# Shaping a nanobody against a DUF6894 protein

A phenylalanine on a β-strand stands out among the nonpolar side chains of this binding site, which also takes in an acid-bearing helical surface and nearby loops. The target is a DUF6894 domain-containing protein from Neorhizobium, possibly one domain of it, and the binder is a 124-residue nanobody. All structures and binding effects described here are computed predictions, not measurements.

Target sequence: MQRFFFHINFTGKFITALEGVEFADLDAARNSALRAIRELAADSLAARAKFTLRSARICSEKGEVLAEIFVPEAIREMIPVDLL

Starting nanobody: QVQLQESGGGLVQAGGSLRLSCATSTHLDRLFAVAWFRQAPGKEREFVAVLLVKLKTPDYANSVKNRFTISRDNAKNTVYLQMNSLKPEDTAVYYCAADRVDSDFDDAAEYDNWGQGTQVTVSS

The predicted pose of the binder on its target:
């Protein structure tokens, strides 16, 4: 188990995590963030709500940026290429 | 529609601690945010803390940062507010609120689901 810090970037606001979350590895942490982003986007789309989430930044305990999951890319991956 | 029920308020001496609970009628993972607000007599309701549930990230008002901690118990569909080093100015009715979609989570007007409130009184 490793500890990861999820910093959240919204339009106009950046939330710095004060507490870490444990996952087996970075891939597990990345997949958790990706799932959360997609679920929130689906909820906002269904509700016709403004969607301001931009990214989830995954950092180590020492503050190193290990990955960043951007919302546009997360959503685009779900769209068949022939529809773009 | 999410039903919310707060508990854990009471009277405490300055420097003391309390833990508030917010039980929700739905699985926490269905929510964008569960937040705590407070309202002192004659004042507007102010933001205290939020748990961005799916994003696993809390945020806090500057006035309570490092003294208050928000946490959850998924099995009980409950969010907690641990309040340490309490001060008389923390005296208020504390409300929990929940929202299912991305919104301005520190703005009380953005929440449609509220608990009834629990009184916290911090004496000198």
């Amino acid at each position: 188990m490793q500890r990861f810090f999820f910093h959240i970037n919204f339009t106009g606001k950046f939330i710095t995590a004060l507490e870490g979350v444990e996952f087996a590895d970075l891939d597990a942490a990345r997949n958790s963030a990706l799932r959360a982003i997609r679920e929130l986007a689906a909820d906002s789309l269904a509700a016709r709500a403004k969607f301001t989430l931009r990214s989830a930044r995954i950092c180590s305990e020492k503050g190193e940026v290990l990955a960043e999951i951007f919302v546009p890319e997360a959503i685009r991956e779900m769209i068949p290429v022939d529809l773009l | 529609q999410v039903q919310l029920q707060e508990s854990g308020g009471g009277l405490v001496q300055a420097g003391g601690s309390l833990r508030l609970s917010c039980a929700t009628s739905t699985h926490l993972d269905r929510l964008f945010a569960v937040a705590w607000f407070r309202q002192a007599p004659g004042k507007e309701r102010e933001f205290v803390a939020v748990l961005l549930v799916k994003l696993k990230t809390p945020d806090y008002a500057n006035s309570v940062k490092n003294r208050f901690t928000i946490s959850r118990d998924n099995a009980k569909n409950t969010v907690y507010l641990q309040m340490n080093s309490l001060k008389p100015e923390d005296t208020a009715v504390y409300y929990c609120a929940a929202d299912r979609v991305d919104s301005d989570f520190d703005d009380a007007a953005e929440y449609d689901n509220w608990g009834q409130g629990t009184q916290v009184t911090v004496s000198s």

Numbering runs sequentially along each chain, not by an antibody scheme. Mutations are always in the nanobody, and each mutant is built from and compared with the current lead, initially the starting design.

## V101Y

Val101, in CDR3, rests against the target's Asp43 and Ala49. With tyrosine here, predicted binding is essentially unchanged, and valine stays. The ring keeps both neighbours and reaches target Ala47, so there appears to be room for bulk but little reward.

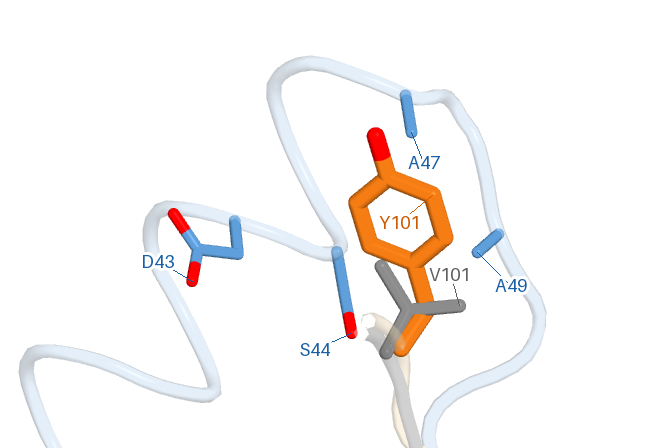
V101Y beside target Asp43, Ser44, Ala47 and Ala49, with the old side chain gray, the new one orange and target residues blue. These views use one predicted model apiece and draw its polar contacts as dashes; the text counts only contacts that most of the models share.

## K56Y

Lys56, in CDR2, lies against the target's Val21 and Phe23. The tyrosine mutant is about an equal predicted binder and is not kept. It retains those contacts, adds target Phe6 and hydrogen-bonds to target Ser32. Other contacts shift, and the binder's Asp102 loses a hydrogen bond to the target's Leu53 backbone, so gains and losses may cancel.

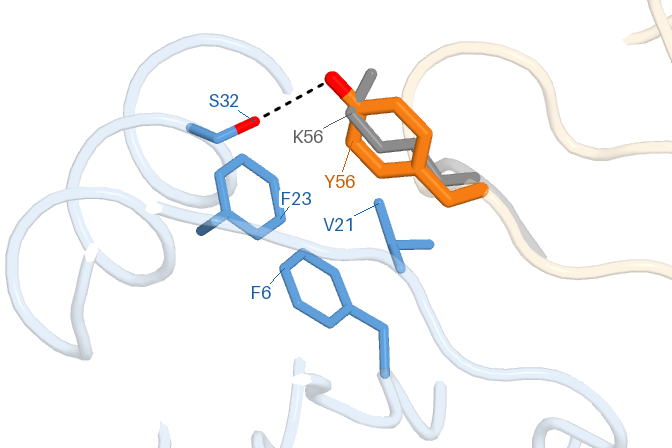
K56Y with target Phe6, Val21, Phe23 and Ser32.

## F32Y + F105M + D106E

Phe32, in CDR1, touches the target's Phe10 and Leu40. In CDR3, Phe105 meets target Phe10, Lys13 and Ile15, while Asp106 forms a salt bridge with that lysine. The modelled interaction gets weaker, and the mutant cannot be placed reliably. Disturbed aromatic packing around Phe10 is a plausible cause, but no single mutation can be blamed.

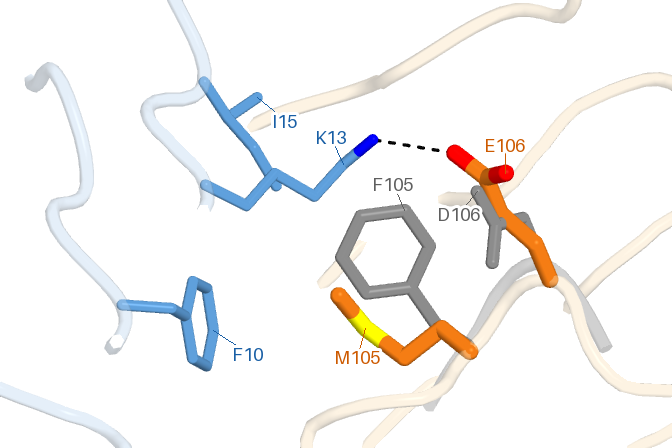
F105M and D106E near target Phe10, Lys13 and Ile15.

## K56M + D102W + F105D

Alongside Lys56 and Phe105, this mutant replaces CDR3's Asp102, which lies against the target's Phe51 and Thr52 and hydrogen-bonds to Thr52 and to the backbone of Thr52 and Leu53. It is a much poorer predicted binder, with no trustworthy pose. Tryptophan cannot mimic a carboxylate's hydrogen bonds, and aspartate at 105 brings charge to a largely nonpolar patch; either could contribute.

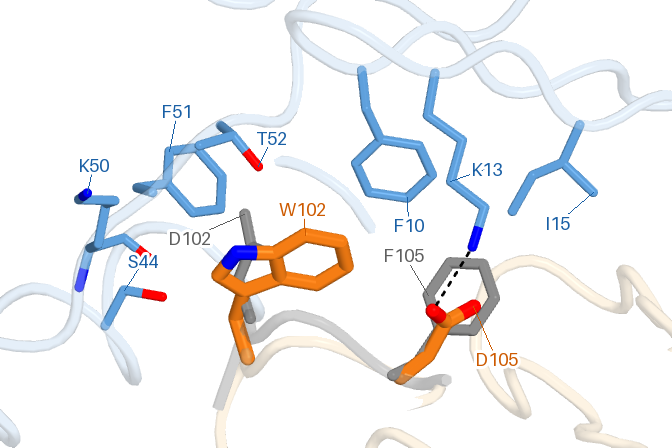
D102W and F105D among target Phe10, Lys13, Ile15, Ser44, Lys50, Phe51 and Thr52.

## D102E

Here Asp102, the hydrogen-bonding partner of the target's Thr52–Leu53 loop, is lengthened by a methylene group. The modelled interaction gets much stronger, and this mutant becomes the current lead. Glu102 preserves the hydrogen bonds and packing while also touching target Phe10. The neighbouring Val101 trades target Ala49 for Ser44 and Ala47. The extra reach probably lets the carboxylate meet the loop while CDR3 settles into a closer fit.

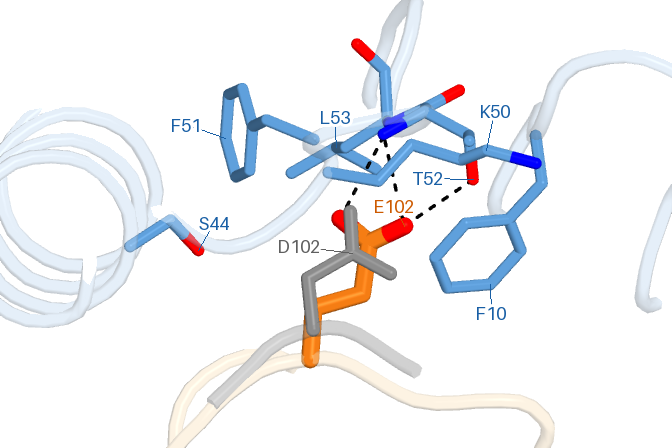
D102E with target Phe10, Ser44, Lys50, Phe51, Thr52 and Leu53.

## E110D

Glu110, in CDR3, has no persistent contact with the target. Shortening it gives a poorer predicted binder. Asp110 makes no lasting contact either, but Val101 loses target Ser44 and Ala47. An indirect effect on loop shape is possible, though the contacts do not establish it.

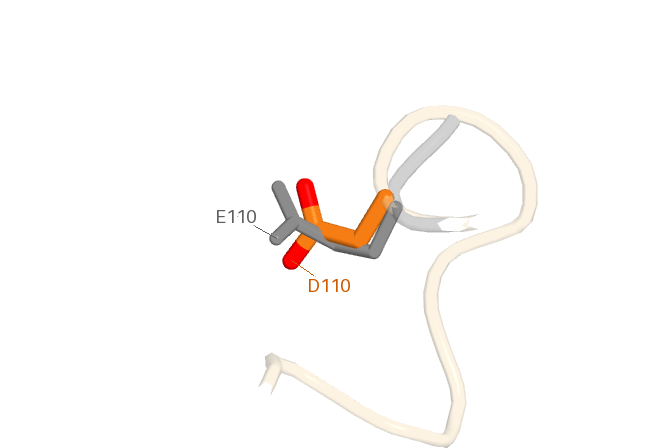
E110D, with no target residue close enough to draw.

## A33S + K56L + V101Q

Ala33, in CDR1, does not engage the target; Lys56 meets target Val21 and Phe23, and Val101 meets Asp43, Ser44 and Ala47. The modelled interaction gets weaker. Ser33 remains uninvolved, Leu56 loses Phe23, and Gln101 swaps Ser44 for Ala49. The binder's Lys54 also leaves target Ala36. Thinner CDR2 packing may be responsible, but the mutations' effects cannot be separated.

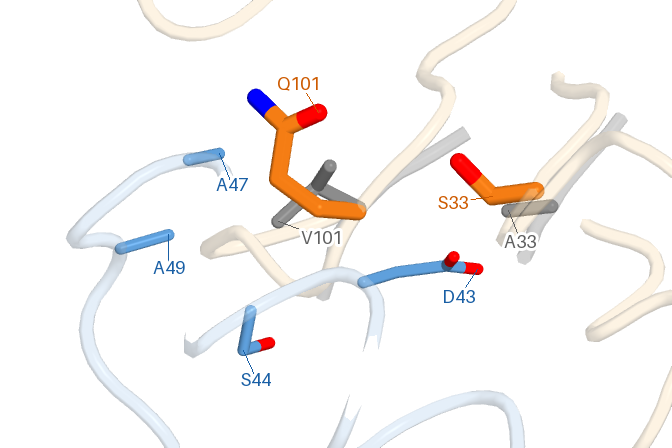
V101Q and A33S, shown with target Asp43, Ser44, Ala47 and Ala49.

## L55Y

Leu55, in CDR2, nestles among the target's Ile8, Leu40 and Leu53. Tyrosine makes a far poorer predicted binder whose placement is uncertain. This aliphatic pocket between strand, helix and loop probably cannot accommodate a long, rigid ring with a polar tip.

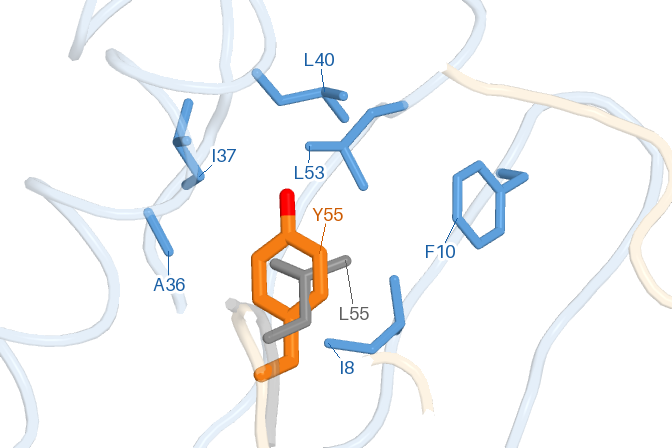
L55Y amid target Ile8, Phe10, Ala36, Ile37, Leu40 and Leu53.

## L52D + K54R + D59T

All three positions lie in CDR2. Leu52 touches the target's Phe10; Lys54 lies along Ala36, Glu39 and Leu40, forming a salt bridge with Glu39; Asp59 contacts Ile15. The modelled interaction gets much weaker, and no dependable pose emerges. Burying an acid against Phe10 is the chemically likeliest problem, although it is not tested alone.

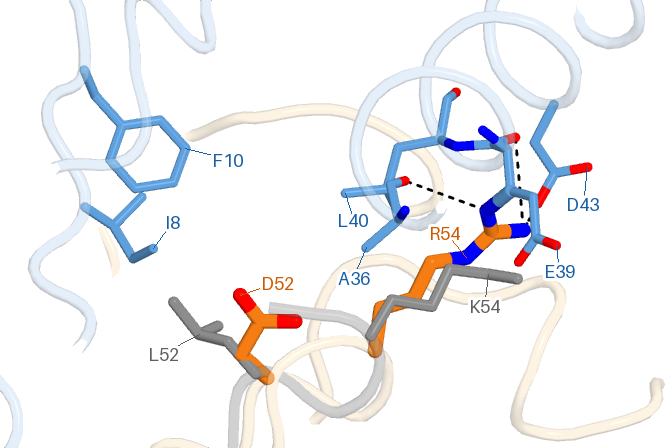
K54R and L52D near target Ile8, Phe10, Ala36, Glu39, Leu40 and Asp43.

## A33S + K54R + V101L

This mutant alters the noncontacting Ala33 together with Lys54 and Val101, which both face the target's helical surface, Lys54 pairing with Glu39. It is a better predicted binder and becomes the current lead with all three mutations.

Arg54 keeps target Leu40 but forms its salt bridge with Asp43. Leu101 touches Asp43 and Ala47, while Ser33 still has no steady partner. Farther away, the binder's Pro58 gains target Ala17, and framework Thr69 gains Glu19. The new charge pairing may seat the nanobody more favorably, but the credit belongs to the combination.

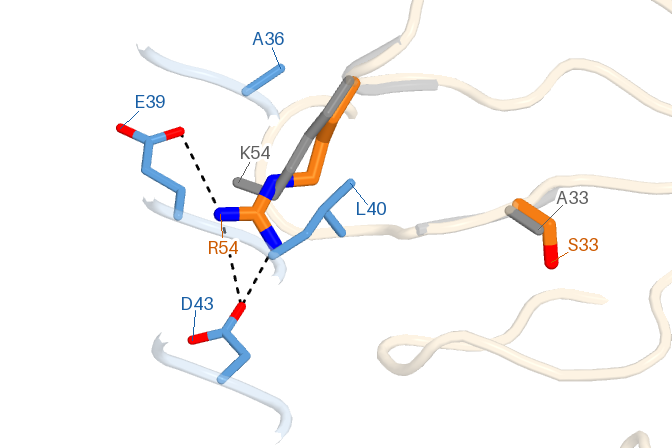
K54R and A33S, shown with target Ala36, Glu39, Leu40 and Asp43.

## D29N + R30S + E110D

Asp29 and Arg30 in CDR1, like Glu110, make no sustained target contact. The modelled interaction stays about as strong, so the current lead stands. The replacements also remain off the interface. Evidently the earlier cost of E110D is absent or offset in this setting.

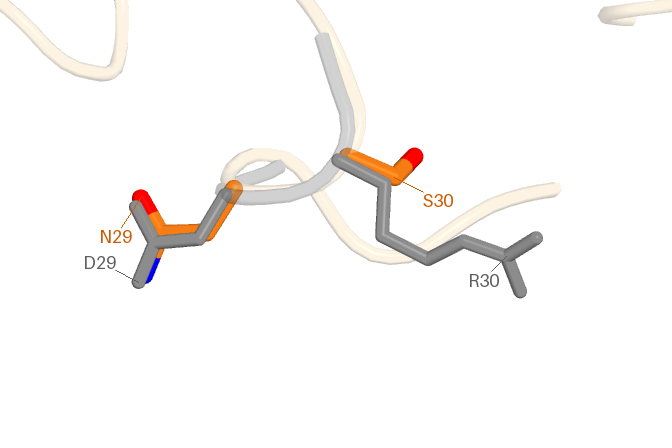
D29N and R30S, with no target residue near enough to show.

## L52E + L55M + R100K

Leu52 contacts the target's Phe10, Leu55 occupies its aliphatic pocket, and CDR3's Arg100 only grazes its Asp43. The result is a much poorer predicted binder without a reliable pose. An acid at 52 again accompanies a large loss, consistent with a need for nonpolar packing there, though the other mutations may contribute.

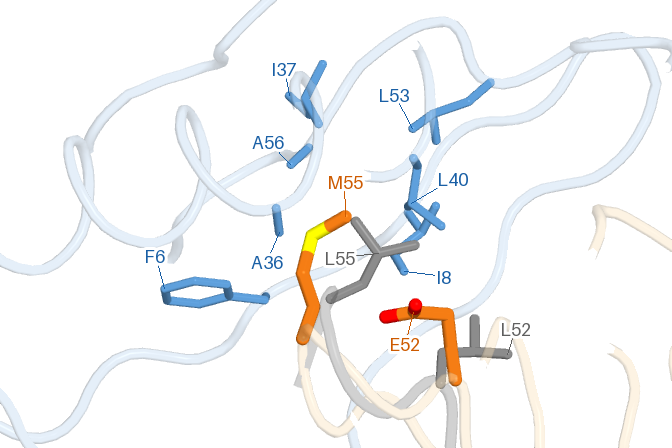
L55M and L52E with target Phe6, Ile8, Ala36, Ile37, Leu40, Leu53 and Ala56.

## K56L

Lys56, against the target's Val21 and Phe23, now changes to leucine alone. The modelled interaction gets weaker. Leu56 keeps both contacts, although the binder's Pro58 loses target Ala17. The contacts explain little; since uncharged tyrosine was tolerated, reach or shape may matter more than charge.

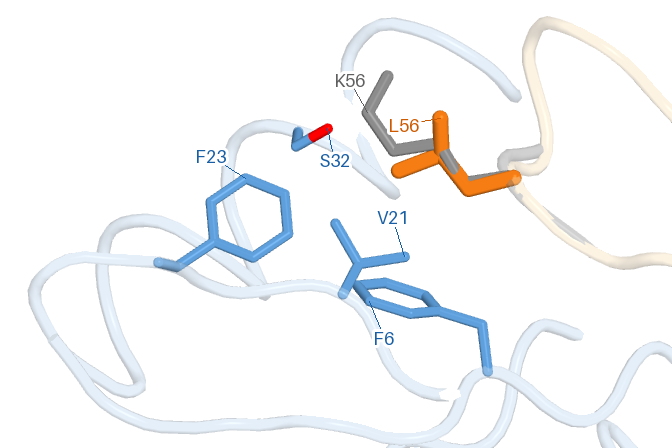
K56L beside target Phe6, Val21, Phe23 and Ser32.

## S103P

Ser103 follows Glu102 in CDR3 and has no stable target partner. The proline mutant is a poorer predicted binder. Pro103 brushes target Lys50, and the binder's Leu52 and Phe105 gain target Ile8 and Phe10, respectively. However, Glu102 loses its hydrogen bond to the target's Leu53 backbone, and the Pro58–Ala17 and Thr69–Glu19 contacts disappear. Proline's restricted backbone may misalign its neighbour.

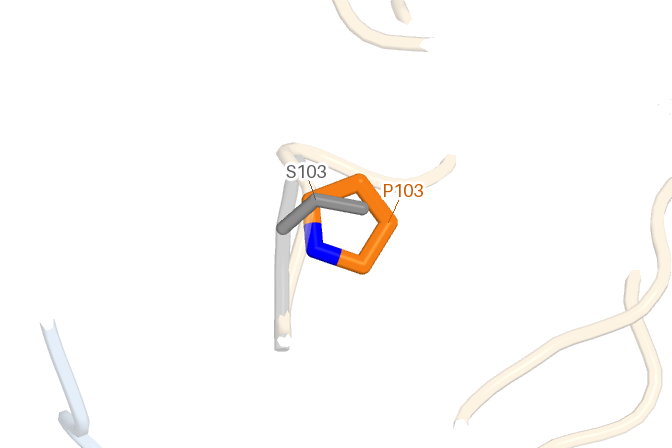
S103P, with no target residue within drawing distance.

## L55Y + L101G + D104T

Leu55 sits in the target's aliphatic pocket, Leu101 contacts target Asp43 and Ala47, and CDR3's Asp104 has no regular partner. The modelled interaction gets far weaker, leaving the binding geometry unresolved. L55Y alone caused a large loss earlier and could suffice here; glycine also removes the side chain at 101.

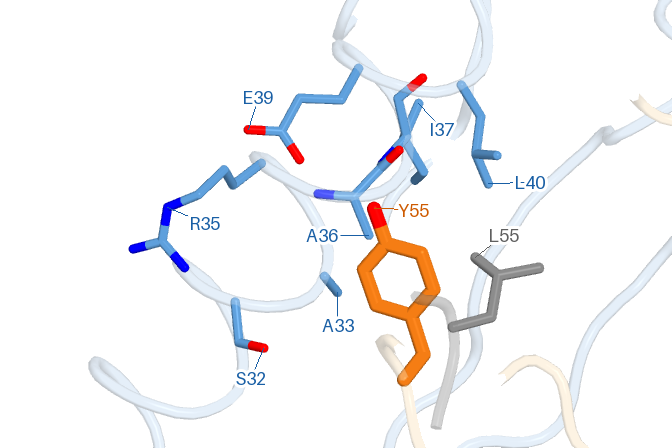
L55Y, laid onto the earlier design's pose, near target Ser32, Ala33, Arg35, Ala36, Ile37, Glu39 and Leu40.

## T57D

Thr57, in CDR2, hydrogen-bonds to the target's Phe6 backbone and touches Ile8, Ile15 and Ala17. Aspartate yields a much poorer predicted binder. Asp57 contacts Phe6 and Ala17 but loses the hydrogen bond and both isoleucines. The binder's Pro58 leaves target Ala17 and Glu19, and Tyr60 loses its hydrogen bond to Glu19. Threonine probably fits because it offers both a hydroxyl for the backbone and a methyl for nonpolar neighbours.

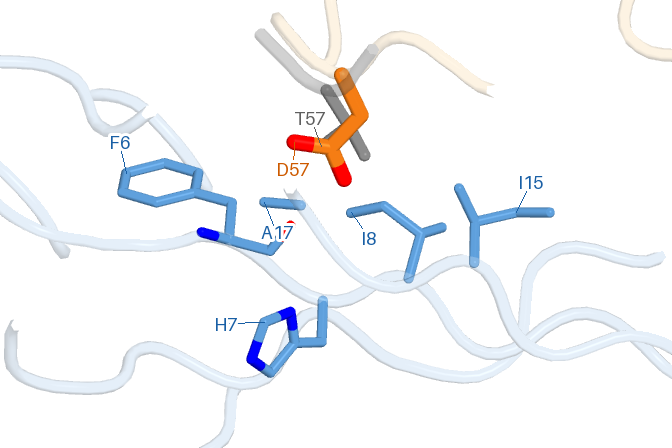
T57D with target Phe6, His7, Ile8, Ile15 and Ala17.

## What the target wants

The best design carries A33S + K54R + V101L + D102E. It is a far better predicted binder than the start, with a confidently modelled interface.

Final nanobody: QVQLQESGGGLVQAGGSLRLSCATSTHLDRLFSVAWFRQAPGKEREFVAVLLVRLKTPDYANSVKNRFTISRDNAKNTVYLQMNSLKPEDTAVYYCAADRLESDFDDAAEYDNWGQGTQVTVSS

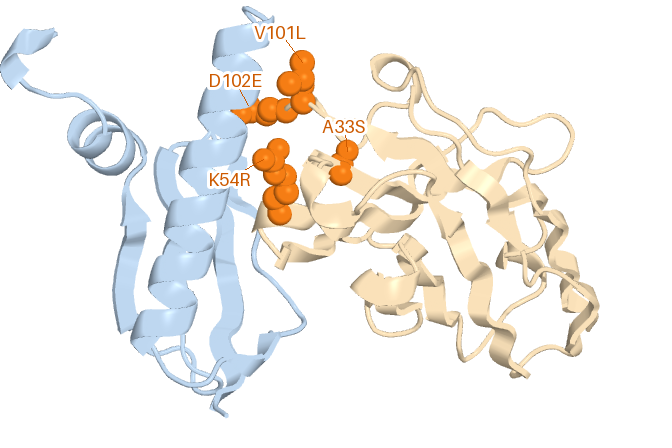
The whole final complex, with the target pale blue, the binder pale orange and side chains differing from the start as orange spheres.

The predictions most clearly favor glutamate at binder position 102 for hydrogen bonding to the target's Thr52–Leu53 loop, leucine at 55 for the aliphatic pocket, and threonine at 57 for the Phe6 backbone and nearby isoleucines.

Evidence from combined mutations supports keeping the binder's Phe32 and Leu52 against target Phe10, and Phe105 and Asp106 beside target Lys13. It also favors Arg54 paired with target Asp43, together with Leu101 and Ser33. Position 56 accepts lysine or tyrosine against target Val21 and Phe23.

In the binder, the predictions disfavor tyrosine at 55, leucine at 56, aspartate at 57, proline at 103 and, less certainly, acids at 52 or 105. Added contacts appear to help most when the existing backbone hydrogen bonds survive.